# Mutating a minibinder against a Burkholderiaceae HNH protein

The target was an HNH endonuclease signature motif containing protein from Burkholderiaceae, possibly a single domain of it.

Target sequence: MSVEVRQEQPAFRKAVFEAYGRRCAVSGCDIPEVLEAAHLRGRNWRSGHNAATDGILLRRDLHTLYDRELLELSDGFARFSPRVAHHYAHLEGVSTR

Starting minibinder: MAERYSEFELALMELEDRILELGVEAVLAEIGYAGVDLDEMSDDEIDRLAADNPTAFGVYIAYYSRVRPRRWQ

Predicted structure:
Amino acid sequence: MSVEVRQEQPAFRKAVFEAYGRRCAVSGCDIPEVLEAAHLRGRNWRSGHNAATDGILLRRDLHTLYDRELLELSDGFARFSPRVAHHYAHLEGVSTR
Amino acid sequence: MAERYSEFELALMELEDRILELGVEAVLAEIGYAGVDLDEMSDDEIDRLAADNPTAFGVYIAYYSRVRPRRWQ
């Protein structure tokens, strides 16, 4: 039943949690069991390191949307693809900073 | 600001629990998607699911959010 889980970067997770006050940057959710440190797409300004500035704290469903390019965060606001926008209208335009 | 959840978000919570209890194959069968392999779906197929069948799309999101491993868990 359970899926094999790979623990890749505990220090990265800790740093991102601290940087975002242990709350999802979009929804404000503070339940750590459903929060994940997501790597920001297109960030190449640092060689080889996973610093807190390379990540964002997201509720796990929002992390999936981000990875699938159904949620964009590049301008500091949550922007949902039209394909899912009606499901997440209450979060559209929330500042992530 | 008061925290709110859409019907879809609430459904995801239930779907995650059902997938953990019954397995994704059984949950897919319940909604008319018996035998579908979510790991083999193309991006175009996923986009069509999101547009046409929110329940099946919810199973996909719940499966990838809760069951499939991520690099940051």
């Amino acid at each position: 039943m359970s899926v094999e889980v790979r623990q890749e970067q505990p220090a990265f997770r800790k740093a991102v949690f601290e940087a975002y006050g242990r709350r999802c940057a979009v929804s404000g959710c503070d339940i750590p069991e459903v929060l994940e440190a997501a790597h920001l797409r297109g960030r190449n300004w640092r060689s080889g390191h996973n610093a807190a500035t390379d990540g964002i704290l997201l509720r796990r469903d929002l992390h999936t949307l981000y990875d699938r390019e159904l949620l964009e965060l590049s301008d500091g606001f949550a922007r949902f693809s039209p394909r899912v926008a009606h499901h997440y209208a209450h979060l559209e335009g929330v500042s992530t900073r | 600001m008061a925290e709110r959840y859409s019907e879809f978000e609430l459904a995801l919570m239930e779907l995650e629990d059902r997938i953990l209890e019954l397995g994704v194959e059984a949950v897919l069968a319940e909604i008319g998607y018996a035998g579908v392999d979510l790991d083999e779906m193309s991006d175009d197929e996923i986009d069509r699911l999101a547009a046409d069948n929110p329940t099946a799309f919810g199973v996909y999101i719940a499966y990838y959010s809760r069951v499939r491993p991520r690099r940051w868990q």

All structures and binding outcomes here were computed, with designs judged by their predicted interface scores, and none was measured.

## The binder's third and fourth helices

The first trial, Ala51Arg, scored level with the starting design. Neither side chain at this position in the binder's third helix made a lasting contact with the target. Binder Tyr64 came to rest against target Thr64, to no evident benefit, and the starting design remained the baseline.

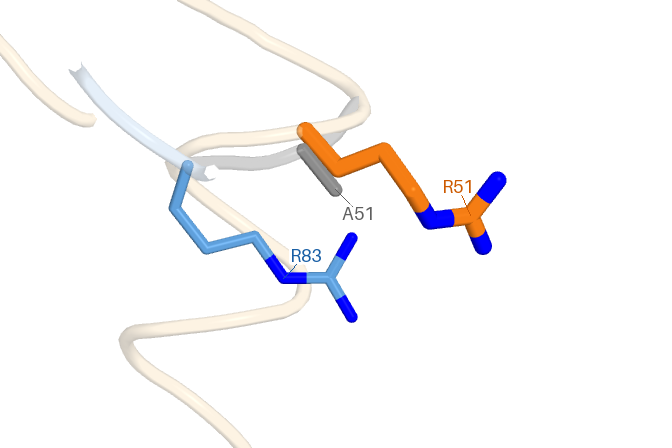
Binder Ala51Arg with target Arg83; in the close-ups the old side chain is gray, the new one orange and the target's residues blue. These views use one predicted model apiece and draw its polar contacts as dashes; the text counts only contacts that most of the models share.

Trial 2 paired Ser65Asn with Trp72Tyr, and computed binding fell sharply. Asn65 kept the serine's hydrogen bond to target Thr64 but lost the one to the backbone of target Arg60. In the binder's tail, Trp72 had only grazed target Glu8, and Tyr72 did no more with target Gln7 and Ala37. The binder shifted, and its Arg70 lost hydrogen bonds to the target's Arg60 backbone and Thr64. That disruption may explain the drop, though either mutation could have caused it.

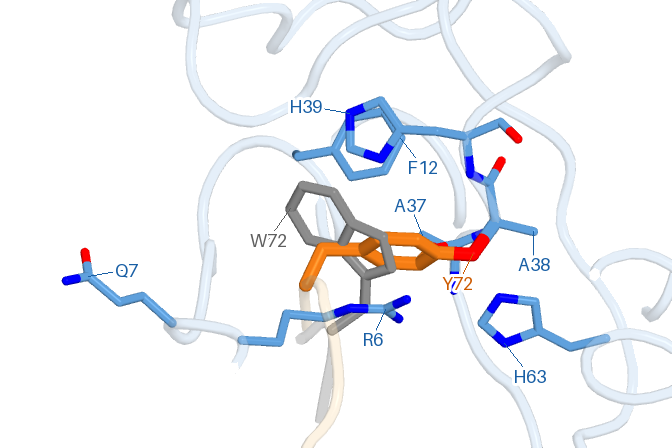
Binder Trp72Tyr with target residues including Gln7, Ala37 and His39.

Phe57Met, in trial 3, scored above the baseline and replaced it. In the fourth helix, the phenylalanine had lain against target Leu70 and Val84, while the methionine kept only Val84. The binder repositioned, however, so that its Asp43 formed a salt bridge and a backbone hydrogen bond with target Arg83, and its Ile46 took over from Asp47 in packing against that arginine. A flexible hydrophobic side chain probably let the third helix settle more favorably.

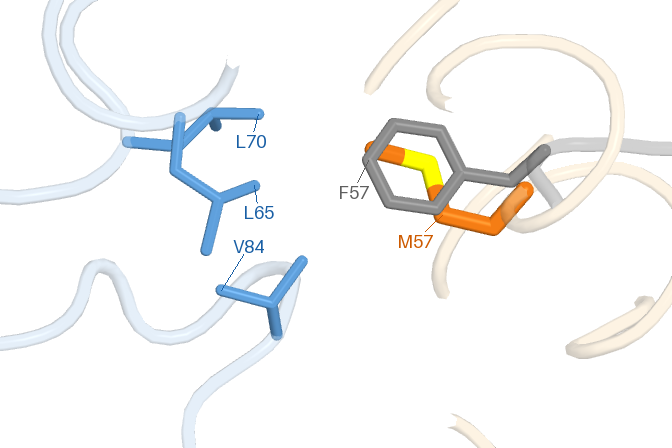
Binder Phe57Met with target Leu65, Leu70 and Val84.

In trial 4, Ile61Leu and Tyr64Glu together scored far below the baseline. Binder Ile61 had nestled against target Thr64 and Leu65, and binder Tyr64 had both leaned on target Arg68 and hydrogen-bonded to it. The variant could not be placed reliably on the target, so its contacts were unknown. Glutamate might seem a natural partner for arginine, but it lacks the tyrosine's broad ring; the altered branching at position 61 may also have mattered.

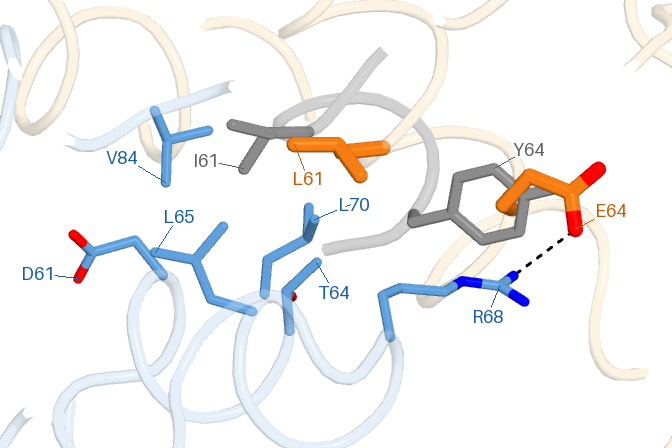
Binder Ile61Leu and Tyr64Glu with target residues including Thr64, Leu65 and Arg68.

Trial 5 combined Met57Leu with Tyr64His and was inferior by the score. Leu57 only brushed target Arg83 and Val84, and the shorter His64 gave up target Arg68 for a glancing contact with Thr64. Binder Tyr60 moved against target Arg68, but binder Asp43 and Ile46 lost their hold on target Arg83. Both mutated sites had loosened, so neither alone could be blamed.

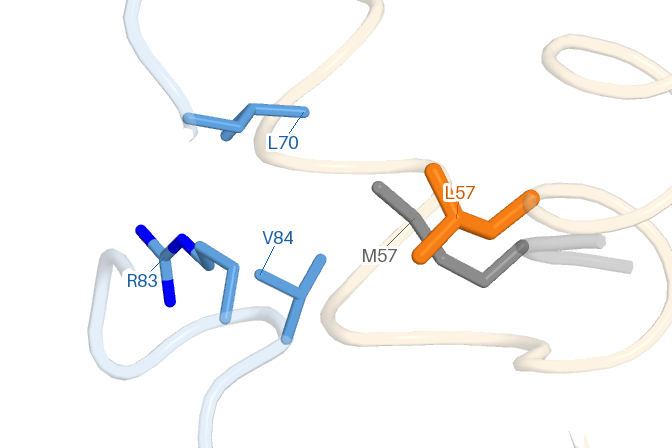
Binder Met57Leu with target Leu70, Arg83 and Val84.

## The binder's two ends and the patch around target Arg60

With Arg70Tyr in trial 6, computed binding went down. This arginine in the binder's tail had lain against target Glu36 and formed a salt bridge with it, whereas the neutral tyrosine found no stable partner. Binder Tyr64 also lost its hydrogen bond to target Arg68. The acidic glutamate appeared to call for a long, positive side chain.

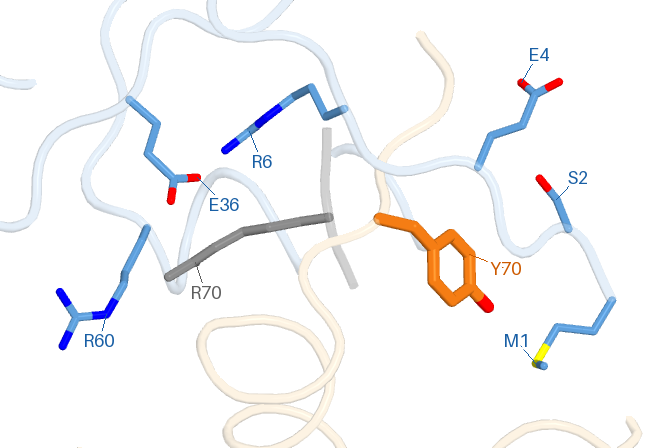
Binder Arg70Tyr with target residues including Arg6, Glu36 and Arg60.

Trial 7 introduced Tyr5Phe and Phe8Glu, which scored well below the baseline. Phe5 sat against target Cys29, Ile31 and Arg59 more closely than the tyrosine had. In the first helix, though, Phe8 had covered target His87 and Tyr88, and Glu8 retained only His87. As the binder shifted, its Ser6 traded the backbone of target His87 for His90, and its Glu9 left target Tyr88. Putting a charge on this aromatic patch seemed the likelier cause of the loss.

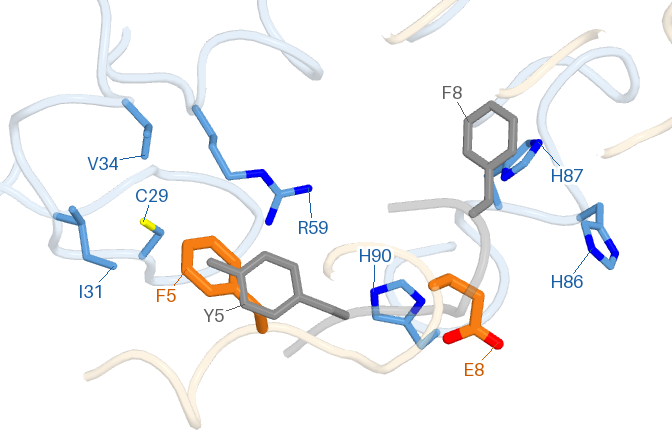
Binder Tyr5Phe and Phe8Glu with target residues including Cys29, Ile31, Arg59 and His87.

Ser65Asp and Arg66Leu, tested together in trial 8, left computed binding about unchanged and were not kept. Asp65 preserved the hydrogen bond to target Thr64 and made a backbone hydrogen bond with Arg60, but lay against the similarly charged Asp61. Leu66 removed the positive charge near target Arg60, along with most of the packing there. In the shifted complex, binder Arg68 replaced binder Arg70 in the salt bridge to target Glu36. Gains and losses may simply have cancelled.

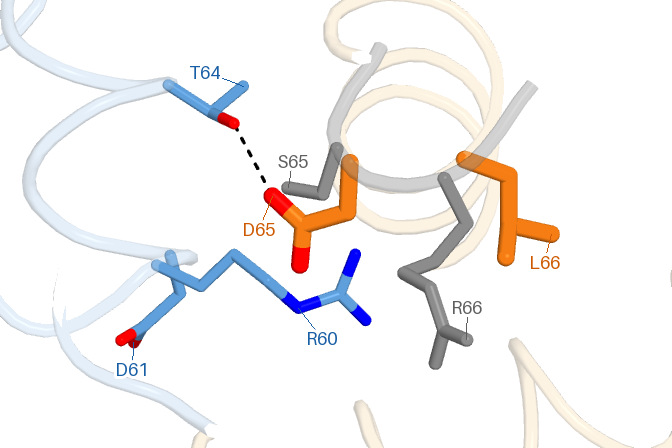
Binder Ser65Asp and Arg66Leu with target Arg60, Asp61 and Thr64.

Trial 9 reversed a charge with Glu3Lys and scored below the baseline. Binder Glu3 had no persistent contact, but the lysine came near target Arg23, where repulsion would be expected. Binder Trp72 gained packing against target Trp45 and Arg46, while binder Tyr64 lost its hydrogen bond to target Arg68.

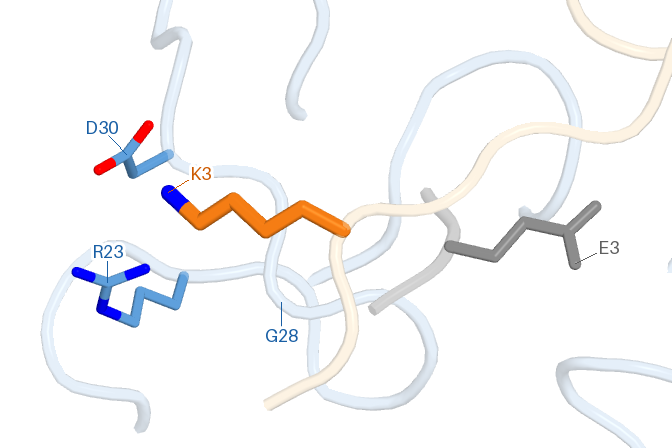
Binder Glu3Lys with target Arg23, Gly28 and Asp30, with the old binder laid onto the new pose.

## The binder's first and fourth helices

In trial 10, Met13Phe and Ile19Val raised computed binding, and both were carried forward. Met13 had not engaged the target, but Phe13 rested against target Arg59, and an aromatic face is well suited to an arginine's flat, charged group. Position 19 made no steady contact before or after. Phe13 was thus the more plausible source of the gain, although it was not tested alone.

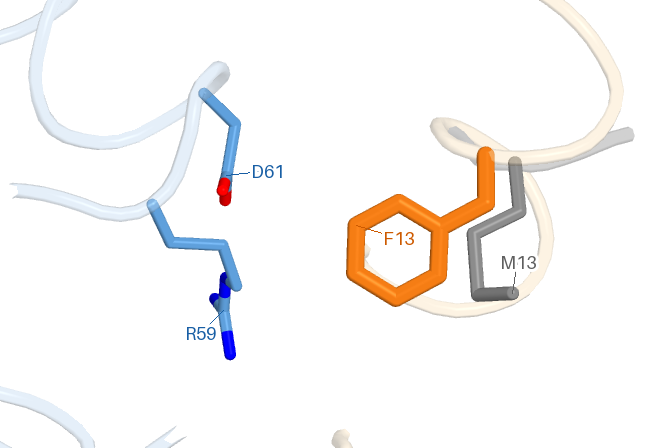
Binder Met13Phe with target Arg59 and Asp61.

Trial 11, Ser65Lys, was greatly inferior by the score. The serine had fitted against target Arg60 while hydrogen-bonding to Thr64; with lysine, the prediction gave no dependable arrangement of the complex. A long, positive side chain was probably hard to accommodate in a close-fitting site beside an arginine.

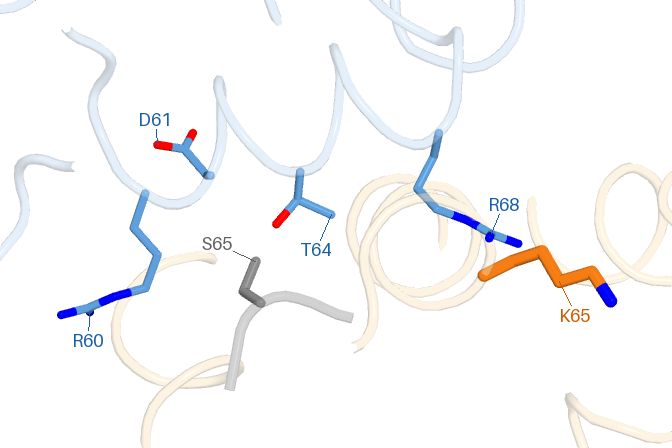
Binder Ser65Lys with target Arg60, Asp61, Thr64 and Arg68, with the variant laid onto the earlier design's pose.

Tyr5Asp and Tyr64Glu, in trial 12, scored far below the baseline. Binder Tyr5 had merely skimmed target Arg59 and His90, whereas binder Tyr64 had supplied packing and a hydrogen bond to target Arg68. Again the binder's position was left uncertain. Both variants containing Glu64 had now behaved this way, which cast suspicion on that mutation without isolating it.

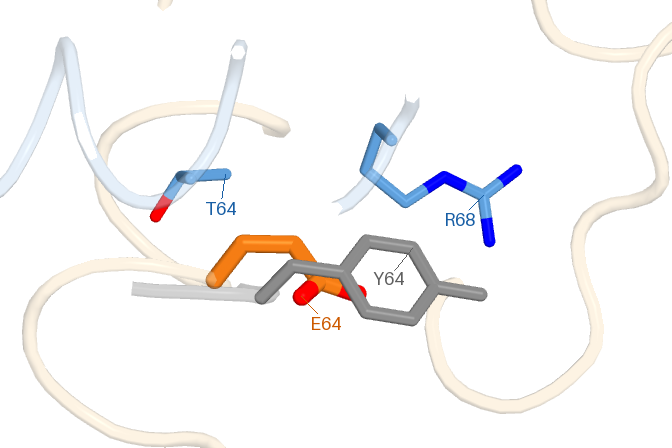
Binder Tyr64Glu with target Thr64 and Arg68.

Trial 13 brought together Glu3Ile and Phe8Lys, and computed binding dropped steeply. In this baseline, binder Glu3 lay against target Cys29 and formed a salt bridge with Arg59; isoleucine did neither. Lys8 abandoned target His87 and Tyr88 to lie against His86 and hydrogen-bond with it. Binder Arg4 and Ser6 also lost their hydrogen bonds to target His90 and His87, respectively. Charges of both signs at position 8 had now accompanied large losses, suggesting that the ring mattered.

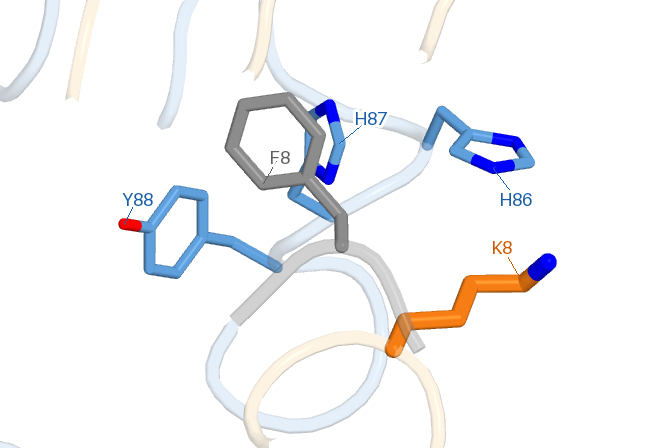
Binder Phe8Lys with target His86, His87 and Tyr88.

In trial 14, Leu12Tyr with Tyr64His came out far below the baseline. Tyr12 sat against target Asp61 just as the leucine had, with no new interaction to show for its bulk. His64 only grazed target Thr64 and Arg68, apparently too short to stand in for tyrosine. Contacts also slipped elsewhere, including that between binder Ser65 and target Arg60.

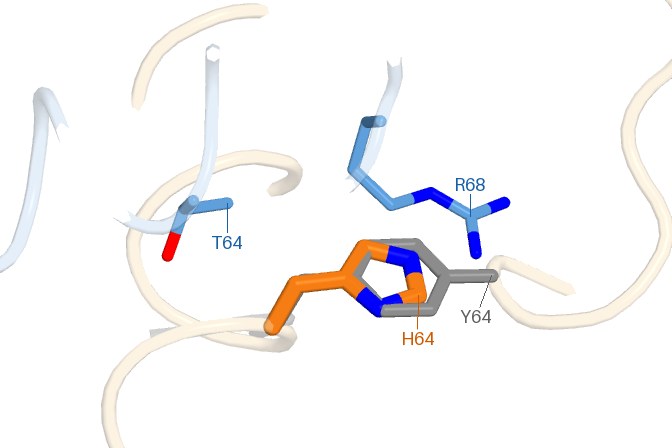
Binder Tyr64His with target Thr64 and Arg68.

Ala11Glu, in trial 15, was superior by the score and became the baseline. Neither residue at this first-helix position made steady contact with the target, and the gains appeared far away, in the binder's tail. Its Pro69 settled against target Val5, and its Arg70 and Arg71 used their backbones to hydrogen-bond with target Arg6, while binder Arg4 lost its bond to target His90. The contacts did not reveal how the glutamate brought this about.

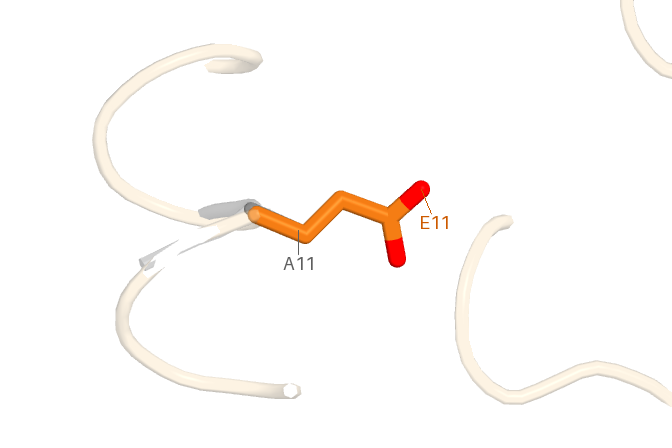
Binder Ala11Glu, with no target residue close enough to be drawn.

Trial 16 combined Phe13Met with Ser65Asp, and computed binding went down a long way. Restoring methionine removed the contact with target Arg59. Asp65 kept the serine's contacts with target Arg60 and Thr64, but the binder's tail lost its backbone hydrogen bonds to target Arg6, and binder Arg70 lost a salt bridge to target Asp67. Since Asp65 had been tolerated alongside Leu66, its effect may have depended on its surroundings, or the missing Phe13 may have accounted for much of the drop.

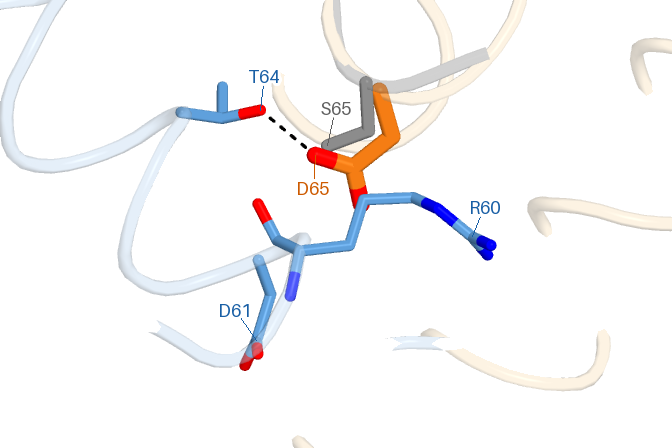
Binder Ser65Asp with target Arg60, Asp61 and Thr64.

## The binder's terminal loops

Trial 17, Ser6Thr with Gln73Ser, scored below the baseline. Ser6 had hydrogen-bonded to the backbone of target His87, whereas the branched threonine leaned on His90 instead. Gln73 had only brushed target Arg6, Asn44 and Asp67, and Ser73 made no lasting contact. Binder Glu9 also lost its packing against target Tyr88. The missing hydrogen bond was a plausible cause, though the mutations were not separated.

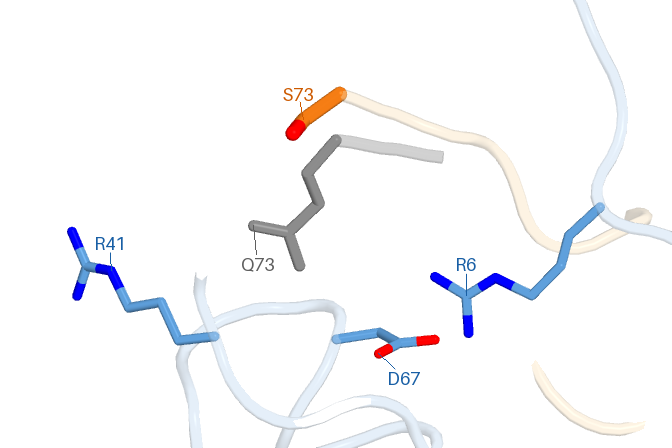
Binder Gln73Ser with target Arg6, Arg41 and Asp67.

## The complex as a whole

The best design came from trial 15 and carried Ala11Glu, Met13Phe, Ile19Val and Phe57Met. It scored far above the starting design, and its interface was predicted with confidence.

Final sequence: MAERYSEFELELFELEDRVLELGVEAVLAEIGYAGVDLDEMSDDEIDRLAADNPTAMGVYIAYYSRVRPRRWQ

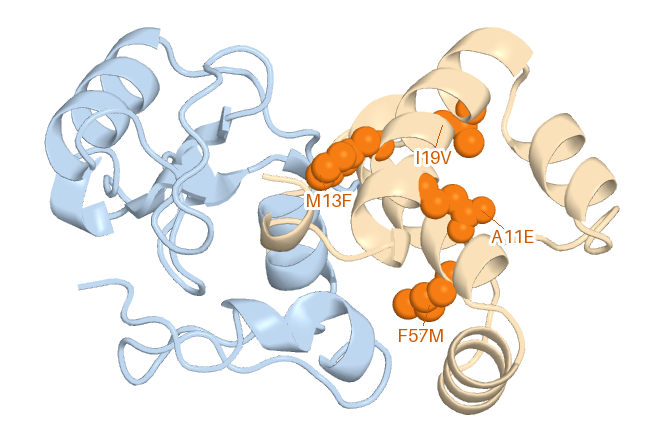
The whole final complex, with the target pale blue, the binder pale orange and the side chains that differ from the start as orange spheres.

Along the binder's first helix and the loop before it, the predictions favored aromatic rings at position 8, against target His87 and Tyr88, and at position 13, against target Arg59. A small hydroxyl side chain at position 6 reached the backbone of target His87. Binder Glu9 and Glu16 paired with target Arg59 and Arg60, though neither was varied. Glu11 helped without an evident direct contact.

In the fourth helix, the predictions favored a flexible methionine at position 57 against target Val84, which went with binder Asp43 and Ile46 engaging target Arg83. They also favored keeping Ile61 against target Thr64 and Leu65, Tyr64 against target Arg68, and a small serine at position 65 between target Arg60 and Thr64. In the tail, binder Arg70 supplied the positive charge for target Glu36 and Asp67, while the backbone bonded to target Arg6.

The clearest things to avoid, from single mutations, were lysine at binder position 3 or 65 and tyrosine in place of Arg70. Paired mutations also argued, less directly, against a charge at position 8 and against glutamate or histidine at position 64. Although this target surface was rich in arginine, the predictions did not favor trading the binder's contacting aromatic rings for acids.